# Changing a minibinder against thioredoxin

The target was thioredoxin: MGATARNIVCAHCQAVNRVPGDRDPKQGKCGRCGKPLFEGHPFATGGAAFDKQIDRSDVPVVVDFWADWCGPCKMMAPAYEQVALELEPNFRFLKVDTEAEQALAARYNIRSIPTLMVFRHGAVLAQRAGALDRNSLRAWLTQIPVG

The starting binder was a 94-residue miniprotein: DAELAAVEAAATEADAQRALAAIRAGRRTYSVRKPLRGLPPGVYVTIRYRLERVERDADGYLVYYVFMTPIVEDPEEDEPTYYYAVERRYREPA

Predicted structure:
Amino acid sequence: MGATARNIVCAHCQAVNRVPGDRDPKQGKCGRCGKPLFEGHPFATGGAAFDKQIDRSDVPVVVDFWADWCGPCKMMAPAYEQVALELEPNFRFLKVDTEAEQALAARYNIRSIPTLMVFRHGAVLAQRAGALDRNSLRAWLTQIPVG
Amino acid sequence: DAELAAVEAAATEADAQRALAAIRAGRRTYSVRKPLRGLPPGVYVTIRYRLERVERDADGYLVYYVFMTPIVEDPEEDEPTYYYAVERRYREPA
């Protein structure tokens, strides 16, 4: 078992979990809190939890910046849920309520919502403003060279 | 991956048997802490065994369900790293 392990940050408690490369992360539980590492849906995040997911995960992280007042955000939400179900564990899917996380939205200069951003090891790999349907969202994500 | 290899080497069957013996004696948790070989000084692993449940199967055997979790502490890191918890099953006559 000499396969390279990957760091996966628990969406519930933010503990860093190393998963050996020959193990399926979808079958894994967090060593700290015992909850599944991936549950097939996006997680709400913000503050220090967001920072940790972006900085410590070896899995690319997709973030949906949204707000409750935003009709197009709410129209996209089912597509975002479906794509998370389909593409985990190849990506971590998160969502950030820009009303609750105004400092975070300002840091990334979020000027319109929804905005999707893809991170790898703290760096922005891609971003896109505007709502996407399921097929467009999935196609966009699968074209990003995440290694 | 040197750390993974060291963690796997540290998780010995002898410790697993001691953990099971302690669990049979009534402990819910058994841990052993070791330095990780082949890594910089000061890196340690704690291998935690925790009893989740005991069941009697259809044949009358007791089955102990024990989670083994290696936890690595590195002085260059500000928090521990948890390895993927491994469920171990120990089946024995009642």
């Amino acid at each position: 078992m000499g396969a390279t392990a990957r760091n996966i940050v628990c969406a519930h408690c933010q503990a860093v979990n190393r998963v050996p490369g020959d193990r399926d992360p979808k079958q894994g539980k967090c060593g700290r809190c015992g909850k599944p590492l991936f549950e097939g849906h996006p997680f709400a995040t913000g503050g220090a939890a967001f920072d940790k997911q972006i900085d410590r995960s070896d899995v690319p992280v997709v973030v949906d910046f949204w707000a409750d007042w935003c009709g197009p955000c709410k129209m996209m939400a089912p597509a975002y849920e479906q794509v998370a179900l389909e593409l985990e564990p190849n990506f971590r899917f998160l969502k950030v309520d820009t009303e609750a996380e105004q400092a975070l939205a300002a840091r990334y200069n979020i000027r319109s919502i929804p905005t999707l951003m893809v991170f790898r090891h703290g760096a922005v790999l891609a971003q896109r403003a505007g709502a996407l349907d399921r097929n467009s969202l999935r196609a966009w994500l699968t074209q990003i060279p995440v290694g | 991956d040197a750390e993974l290899a060291a963690v796997e080497a540290a998780a010995t069957e002898a410790d697993a048997q001691r953990a099971l013996a302690a669990i049979r004696a009534g402990r819910r948790t058994y841990s052993v802490r070791k330095p990780l070989r082949g890594l910089p000084p000061g890196v340690y692993v704690t291998i935690r065994y925790r009893l989740e449940r005991v069941e009697r199967d259809a044949d009358g055997y007791l089955v102990y369900y024990v989670f083994m979790t290696p936890i690595v502490e590195d002085p260059e890191e500000d928090e521990p790293t948890y390895y993927y918890a491994v469920e171990r099953r120990y089946r024995e006559p009642a």

Every structure and binding outcome here is a prediction from a modeled interface, not a measurement.

## Design 1: Y83E

Swapped into the starting binder, the Y83E change did not alter predicted binding. The tyrosine, on the binder's fourth strand, had rested against the target's R18 and hydrogen-bonded to it. Glutamate stayed against that arginine and formed a salt bridge, so we apparently traded one suitable partner for another. The starting binder remained the running best.

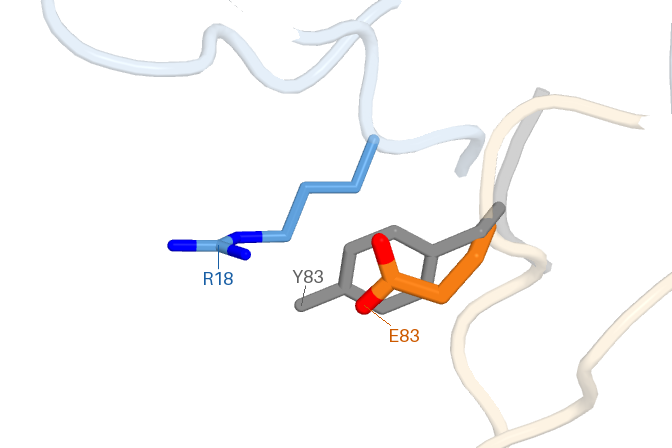
Y83E beside the target's R18, with the old side chain in gray, the new one in orange and target residues in blue. These views use one predicted model apiece and draw its polar contacts as dashes; only those that persist from model to model count as bonds in the text.

## Design 2: E77S

The E77S variant was predicted to bind about as strongly as the running best. Neither glutamate nor serine held a steady target contact from this binder loop, which may explain the indifference. We kept E77.

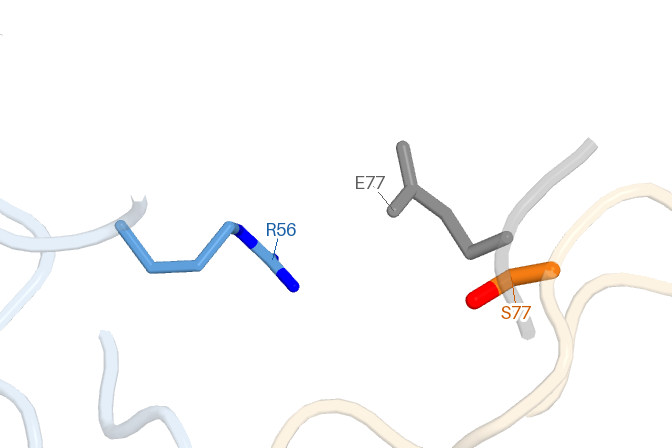
E77S and the target's R56.

## Design 3: E3K and T81S

Given E3K and T81S together, modeled binding stayed level. Lysine in the binder's first helix lost the salt bridge that E3 had made with the target's R18, while serine on the fourth strand touched that arginine as threonine had. The bridge looked dispensable, although the changes could have offset each other. Neither was kept.

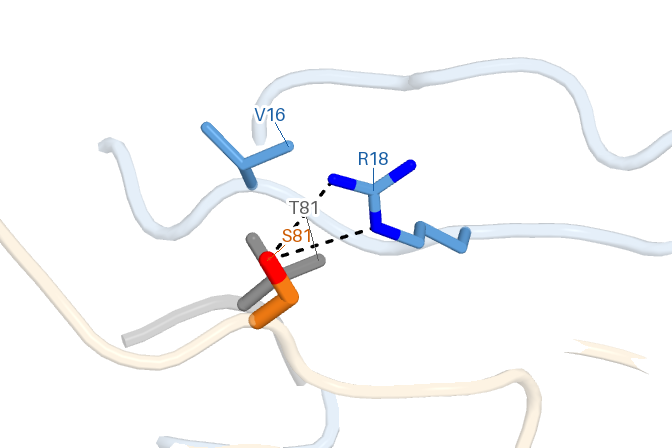
T81S with the target's V16 and R18.

## Design 4: Y84F

By the model's reckoning, the Y84F variant was a stronger binder than the running best. This position lies in the loop just past the fourth strand. The tyrosine had made a backbone hydrogen bond with the target's R18 and leaned against its V19, R23 and G28. Phenylalanine preserved all that and also reached the target's P20 and Q27. Elsewhere, the binder's Y82 picked up the target's N17, and the binder's E3 lost its salt bridge.

Why might losing a hydroxyl help? Valine, proline and the stem of an arginine offer a greasy surface, which plausibly favors a wholly nonpolar side chain. This became the running best.

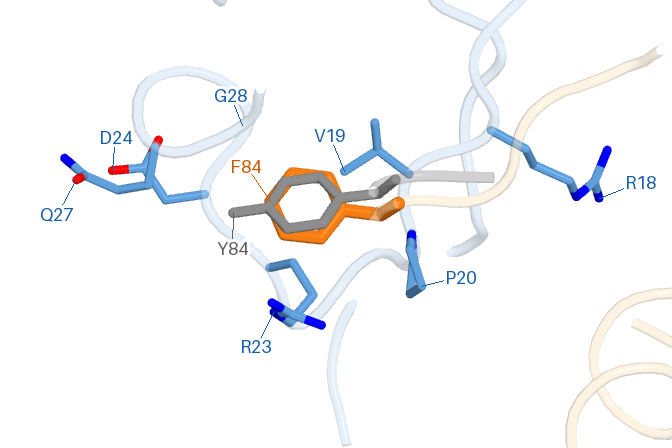
Y84F among the target's R18, V19, P20, R23, Q27 and G28.

## Design 5: V86L

For V86L, the computed consequence for complex formation was essentially nil. Valine on the binder's fifth strand only grazed the target's R23, and the longer leucine did no more. The binder's E3 regained its bridge to the target's R18, without evident benefit. We stayed with V86.

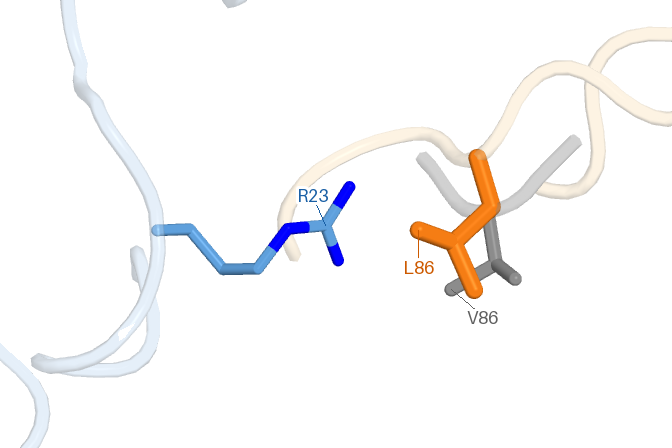
V86L near the target's R23.

## Design 6: D1Y and R48I

Introduced into the running best, D1Y and R48I severely impaired predicted binding. The binder's N-terminal D1 had formed a salt bridge with the target's R18, and R48, on the second strand, had hydrogen-bonded to the backbone of the target's G31. Tyrosine lacks the charge for the first job, and an isoleucine side chain cannot do the second. The complex could no longer be modeled reliably, and we could not divide the blame. Both changes were dropped.

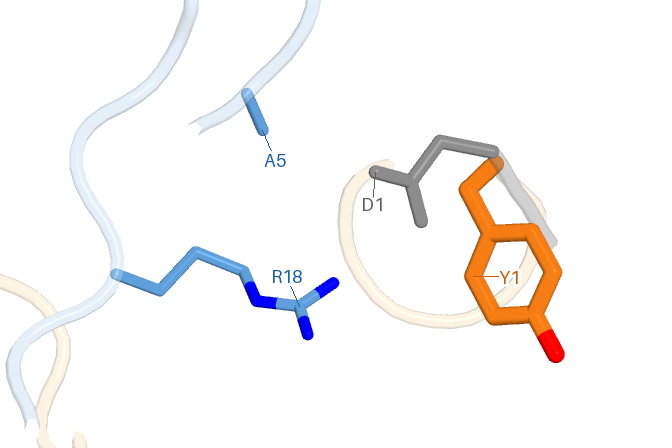
D1Y with the target's A5 and R18.

## Design 7: R48W and Y82W

The variant carrying R48W and Y82W was expected to bind less strongly. W48 lost the hydrogen bond to the target's G31 and found no lasting replacement. On the fourth strand, W82 retained the tyrosine's backbone hydrogen bonds with the target's V16 and R18 and still lay against its A15, G31 and R32, but lost N17. Neighboring contacts shifted too, with the binder's F84 leaving the target's Q27 and meeting its L37. Either change might have been responsible, and neither went forward.

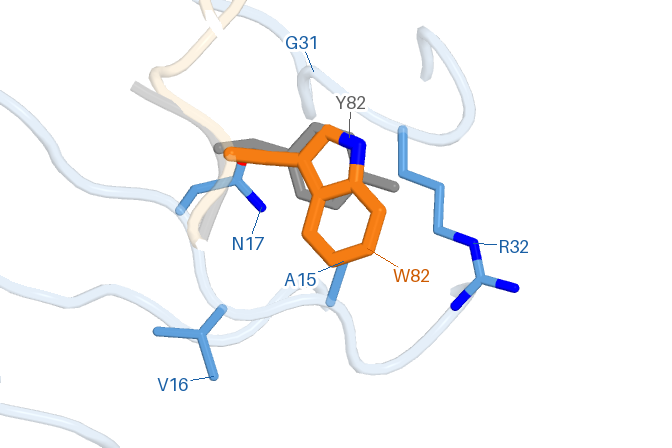
Y82W with the target's A15, V16, N17, G31 and R32.

## Design 8: R48E

With R48E alone, predicted binding dropped. Glutamate made no steady target contact, and the hydrogen bond to the target's G31 backbone disappeared. Arginine can donate to a backbone carbonyl, whereas a charged glutamate cannot. Every replacement at this position had come in a weaker design, suggesting that the long donor mattered. We retained R48.

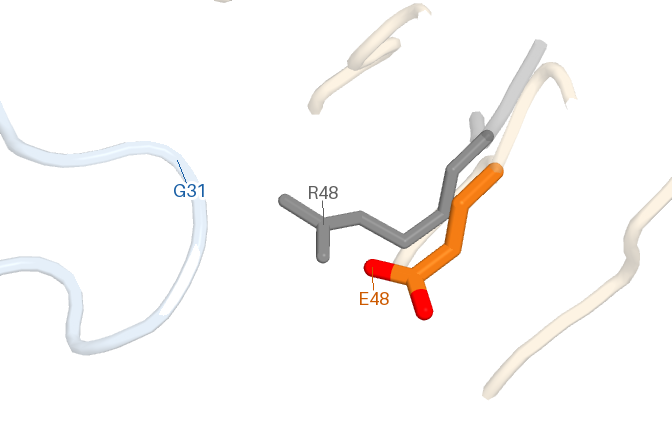
R48E and the target's G31.

## Design 9: F84E and V86Y

The model rated the F84E and V86Y variant a weaker binder than the running best. E84 kept the backbone bond with the target's R18, gained a salt bridge to its R23 and hydrogen-bonded to its G28 backbone, but let go of its P20 and Q27. Y86 settled against the target's R23.

Notice that new polar bonds did not guarantee a gain. Placing a charge on a greasy patch may have cost more than they repaid, though Y86 could also have contributed. We discarded both changes.

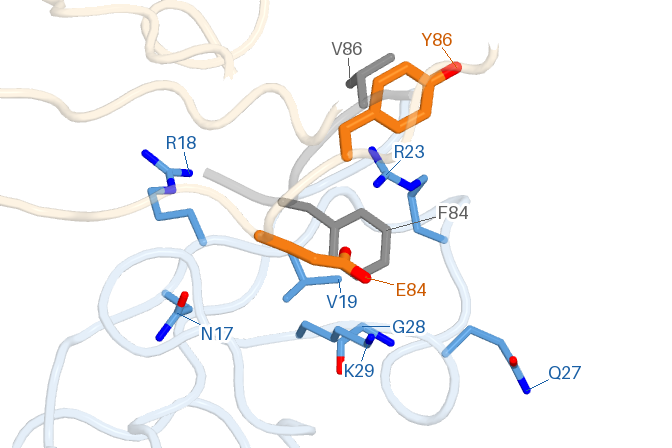
F84E and V86Y with the target's R18, V19, R23, Q27 and G28.

## Design 10: T69H

T69H brought a large loss in predicted complex formation. Threonine on the binder's third strand had only brushed the target's G31, and with histidine there was no trustworthy bound arrangement to inspect. Perhaps the ring was too bulky so near the target's backbone, but that light contact did not explain so large an effect. T69 stayed.

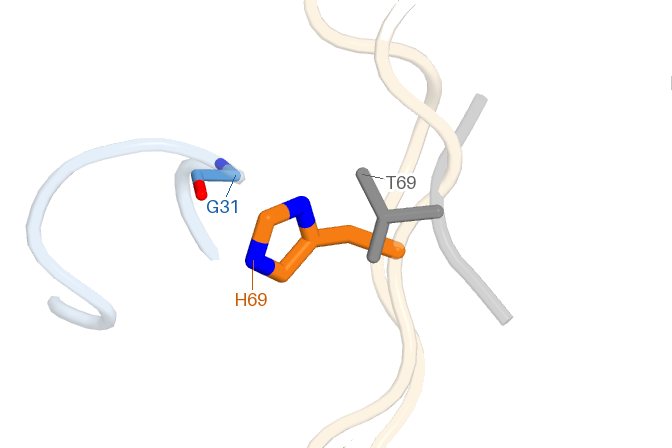
T69H next to the target's G31.

## Design 11: F67R and E77W

Placed in the running best, F67R and E77W together boosted predicted binding. F67, on the third strand, had no steady target contact by this stage, and arginine put a positive charge near the target's K29, normally an unfavorable pairing. In the running best, the loop residue E77 now formed a salt bridge with the target's R56, and tryptophan lay against that arginine instead.

An aromatic ring can pair well with arginine, so W77 offered a plausible explanation, but neither change was tested alone. Both entered the new running best.

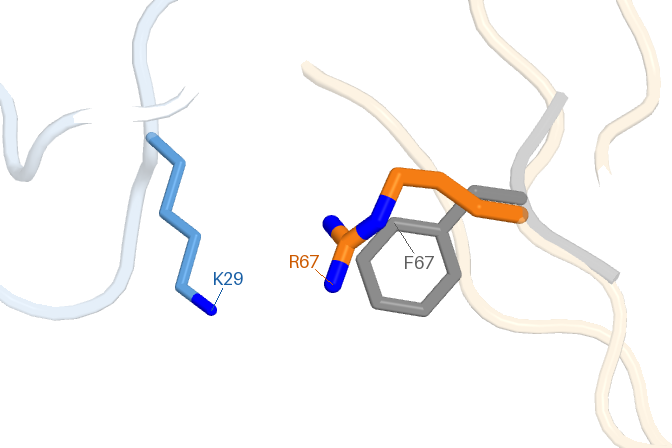
F67R near the target's K29.

## Design 12: E73D

The E73D variant was computed to bind about as strongly as the running best. This third-strand position made no stable contact with the target before or after, so shortening the acid presumably left the interface undisturbed. We kept E73.

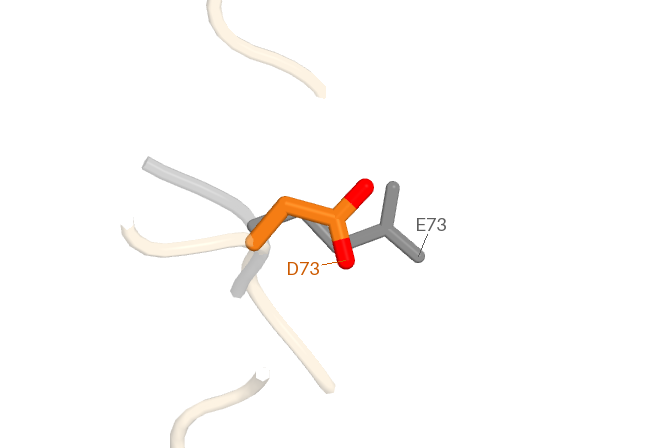
E73D, with no target residue close enough to be drawn.

## Design 13: Y30F

Given Y30F, modeled binding held level. Neither ring engaged the target from the binder's first strand. The same swap had helped at position 84, but here there was no target surface to benefit. Y30 remained.

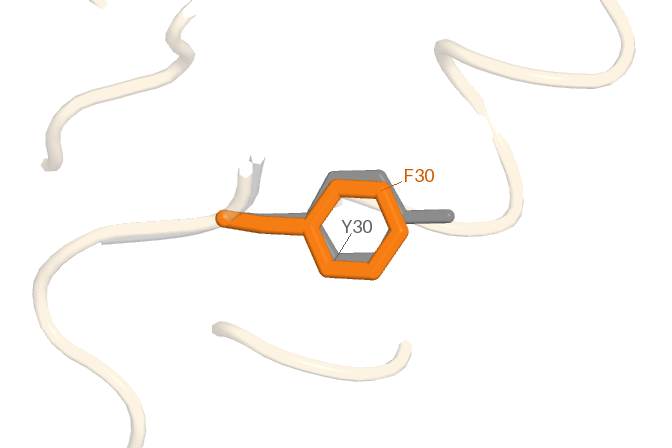
Y30F, with no target residue near enough to appear.

## Design 14: Y82R

In the model's estimate, the Y82R variant was a far weaker binder than the running best. The tyrosine had covered the target's A15, N17, G31 and R32 while its backbone paired with the target's V16 and R18. Arginine left no credible modeled complex. It may have failed to supply the ring's broad surface, and its charge may have been unwelcome near the target's R32. We held on to Y82.

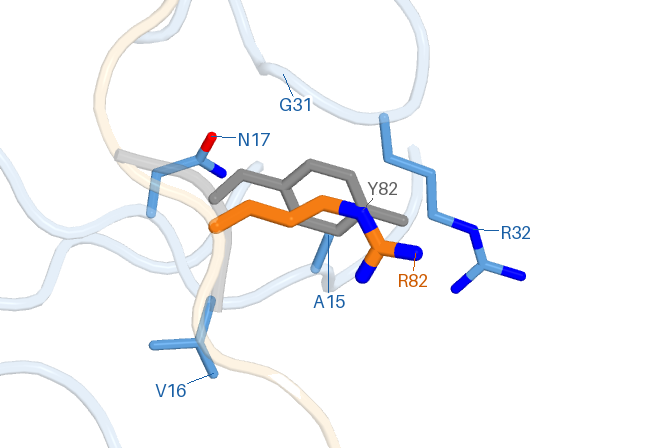
Y82R with the target's A15, V16, N17, G31 and R32.

## Design 15: D1N

The predicted consequence of D1N was a loss of binding. Asparagine is close to aspartate in size but neutral, and the salt bridge with the target's R18 vanished with nothing in its place. The binder's F84 also slipped off the target's Q27. Together with design 6, this suggested that the negative charge at position 1 mattered, and D1 stayed.

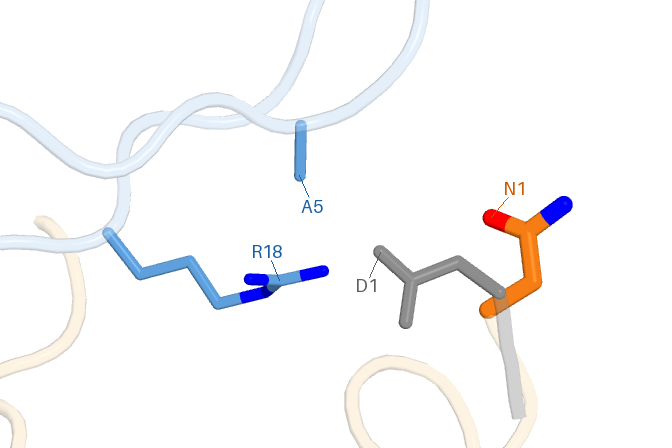
D1N with the target's A5 and R18.

## Design 16: F84Q

Swapped into the running best, F84Q sharply impaired predicted binding. Glutamine preserved the backbone bond with the target's R18, still touched its V19 and P20, and added hydrogen bonds involving its R23 and K29. But it no longer lay against the target's R23, Q27 or G28, and the binder's Y82 lost the target's N17. Polar bonds again seemed a poor exchange for nonpolar cover, so the change was rejected.

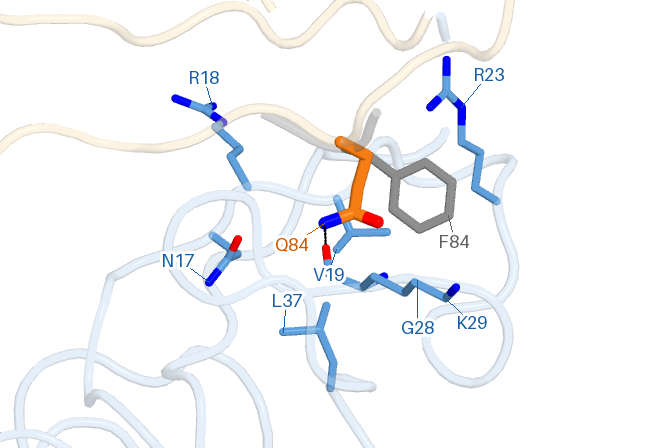
F84Q among the target's R18, V19, R23, G28 and K29.

## Design 17: F84L

The F84L variant was predicted to bind more strongly. Leucine kept the backbone bond with the target's R18 and nestled against its V19, R23 and G28, giving up P20 and Q27. Next door, the binder's A85 gained a backbone hydrogen bond to the target's R23.

So neither a ring nor a wider reach was required. A compact nonpolar side chain may simply have let the loop sit better. This became the running best.

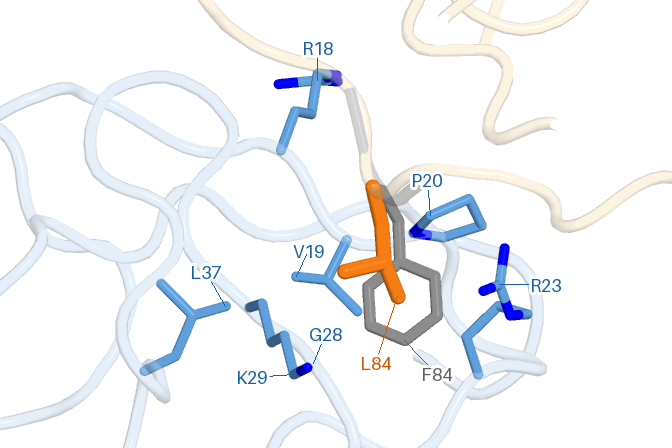
F84L among the target's R18, V19, P20, R23 and G28.

## What this target wants

The overall best was design 17, carrying F67R, E77W and Y84L relative to the start: DAELAAVEAAATEADAQRALAAIRAGRRTYSVRKPLRGLPPGVYVTIRYRLERVERDADGYLVYYVRMTPIVEDPEWDEPTYYLAVERRYREPA

Its interface was modeled with confidence, and it was predicted to bind far more strongly than the starting binder.

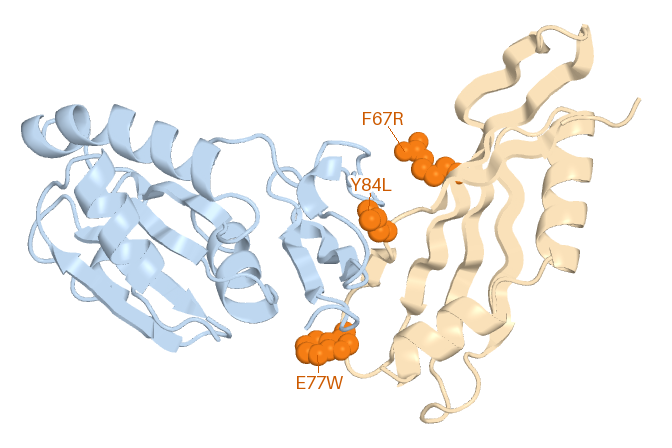
The final complex, with the target in pale blue, the binder in pale orange and the side chains that differ from the start as orange spheres.

The predictions favored a binder whose backbone, at positions 82 and 84, paired with the target's strand at V16 and R18. Position 82 did best with tyrosine. Position 84 favored a nonpolar side chain against the target's V19, R23 and G28, with leucine ahead of phenylalanine and phenylalanine ahead of tyrosine.

Around that core, the predictions favored an acid at binder position 1 for the target's R18, arginine at 48 for the target's G31 backbone, and threonine over the bulkier histidine at 69. The binder's R67 and W77 earned support only as a pair. Its L4, E79, T81 and Y83 also met the target, although changes at 81 and 83 were tolerated and positions 4 and 79 went untested.

What the predictions warned against was glutamine or, less certainly, glutamate at binder position 84, arginine at 82, histidine at 69, and giving up D1 or R48. Conservative changes away from the interface made little computed difference.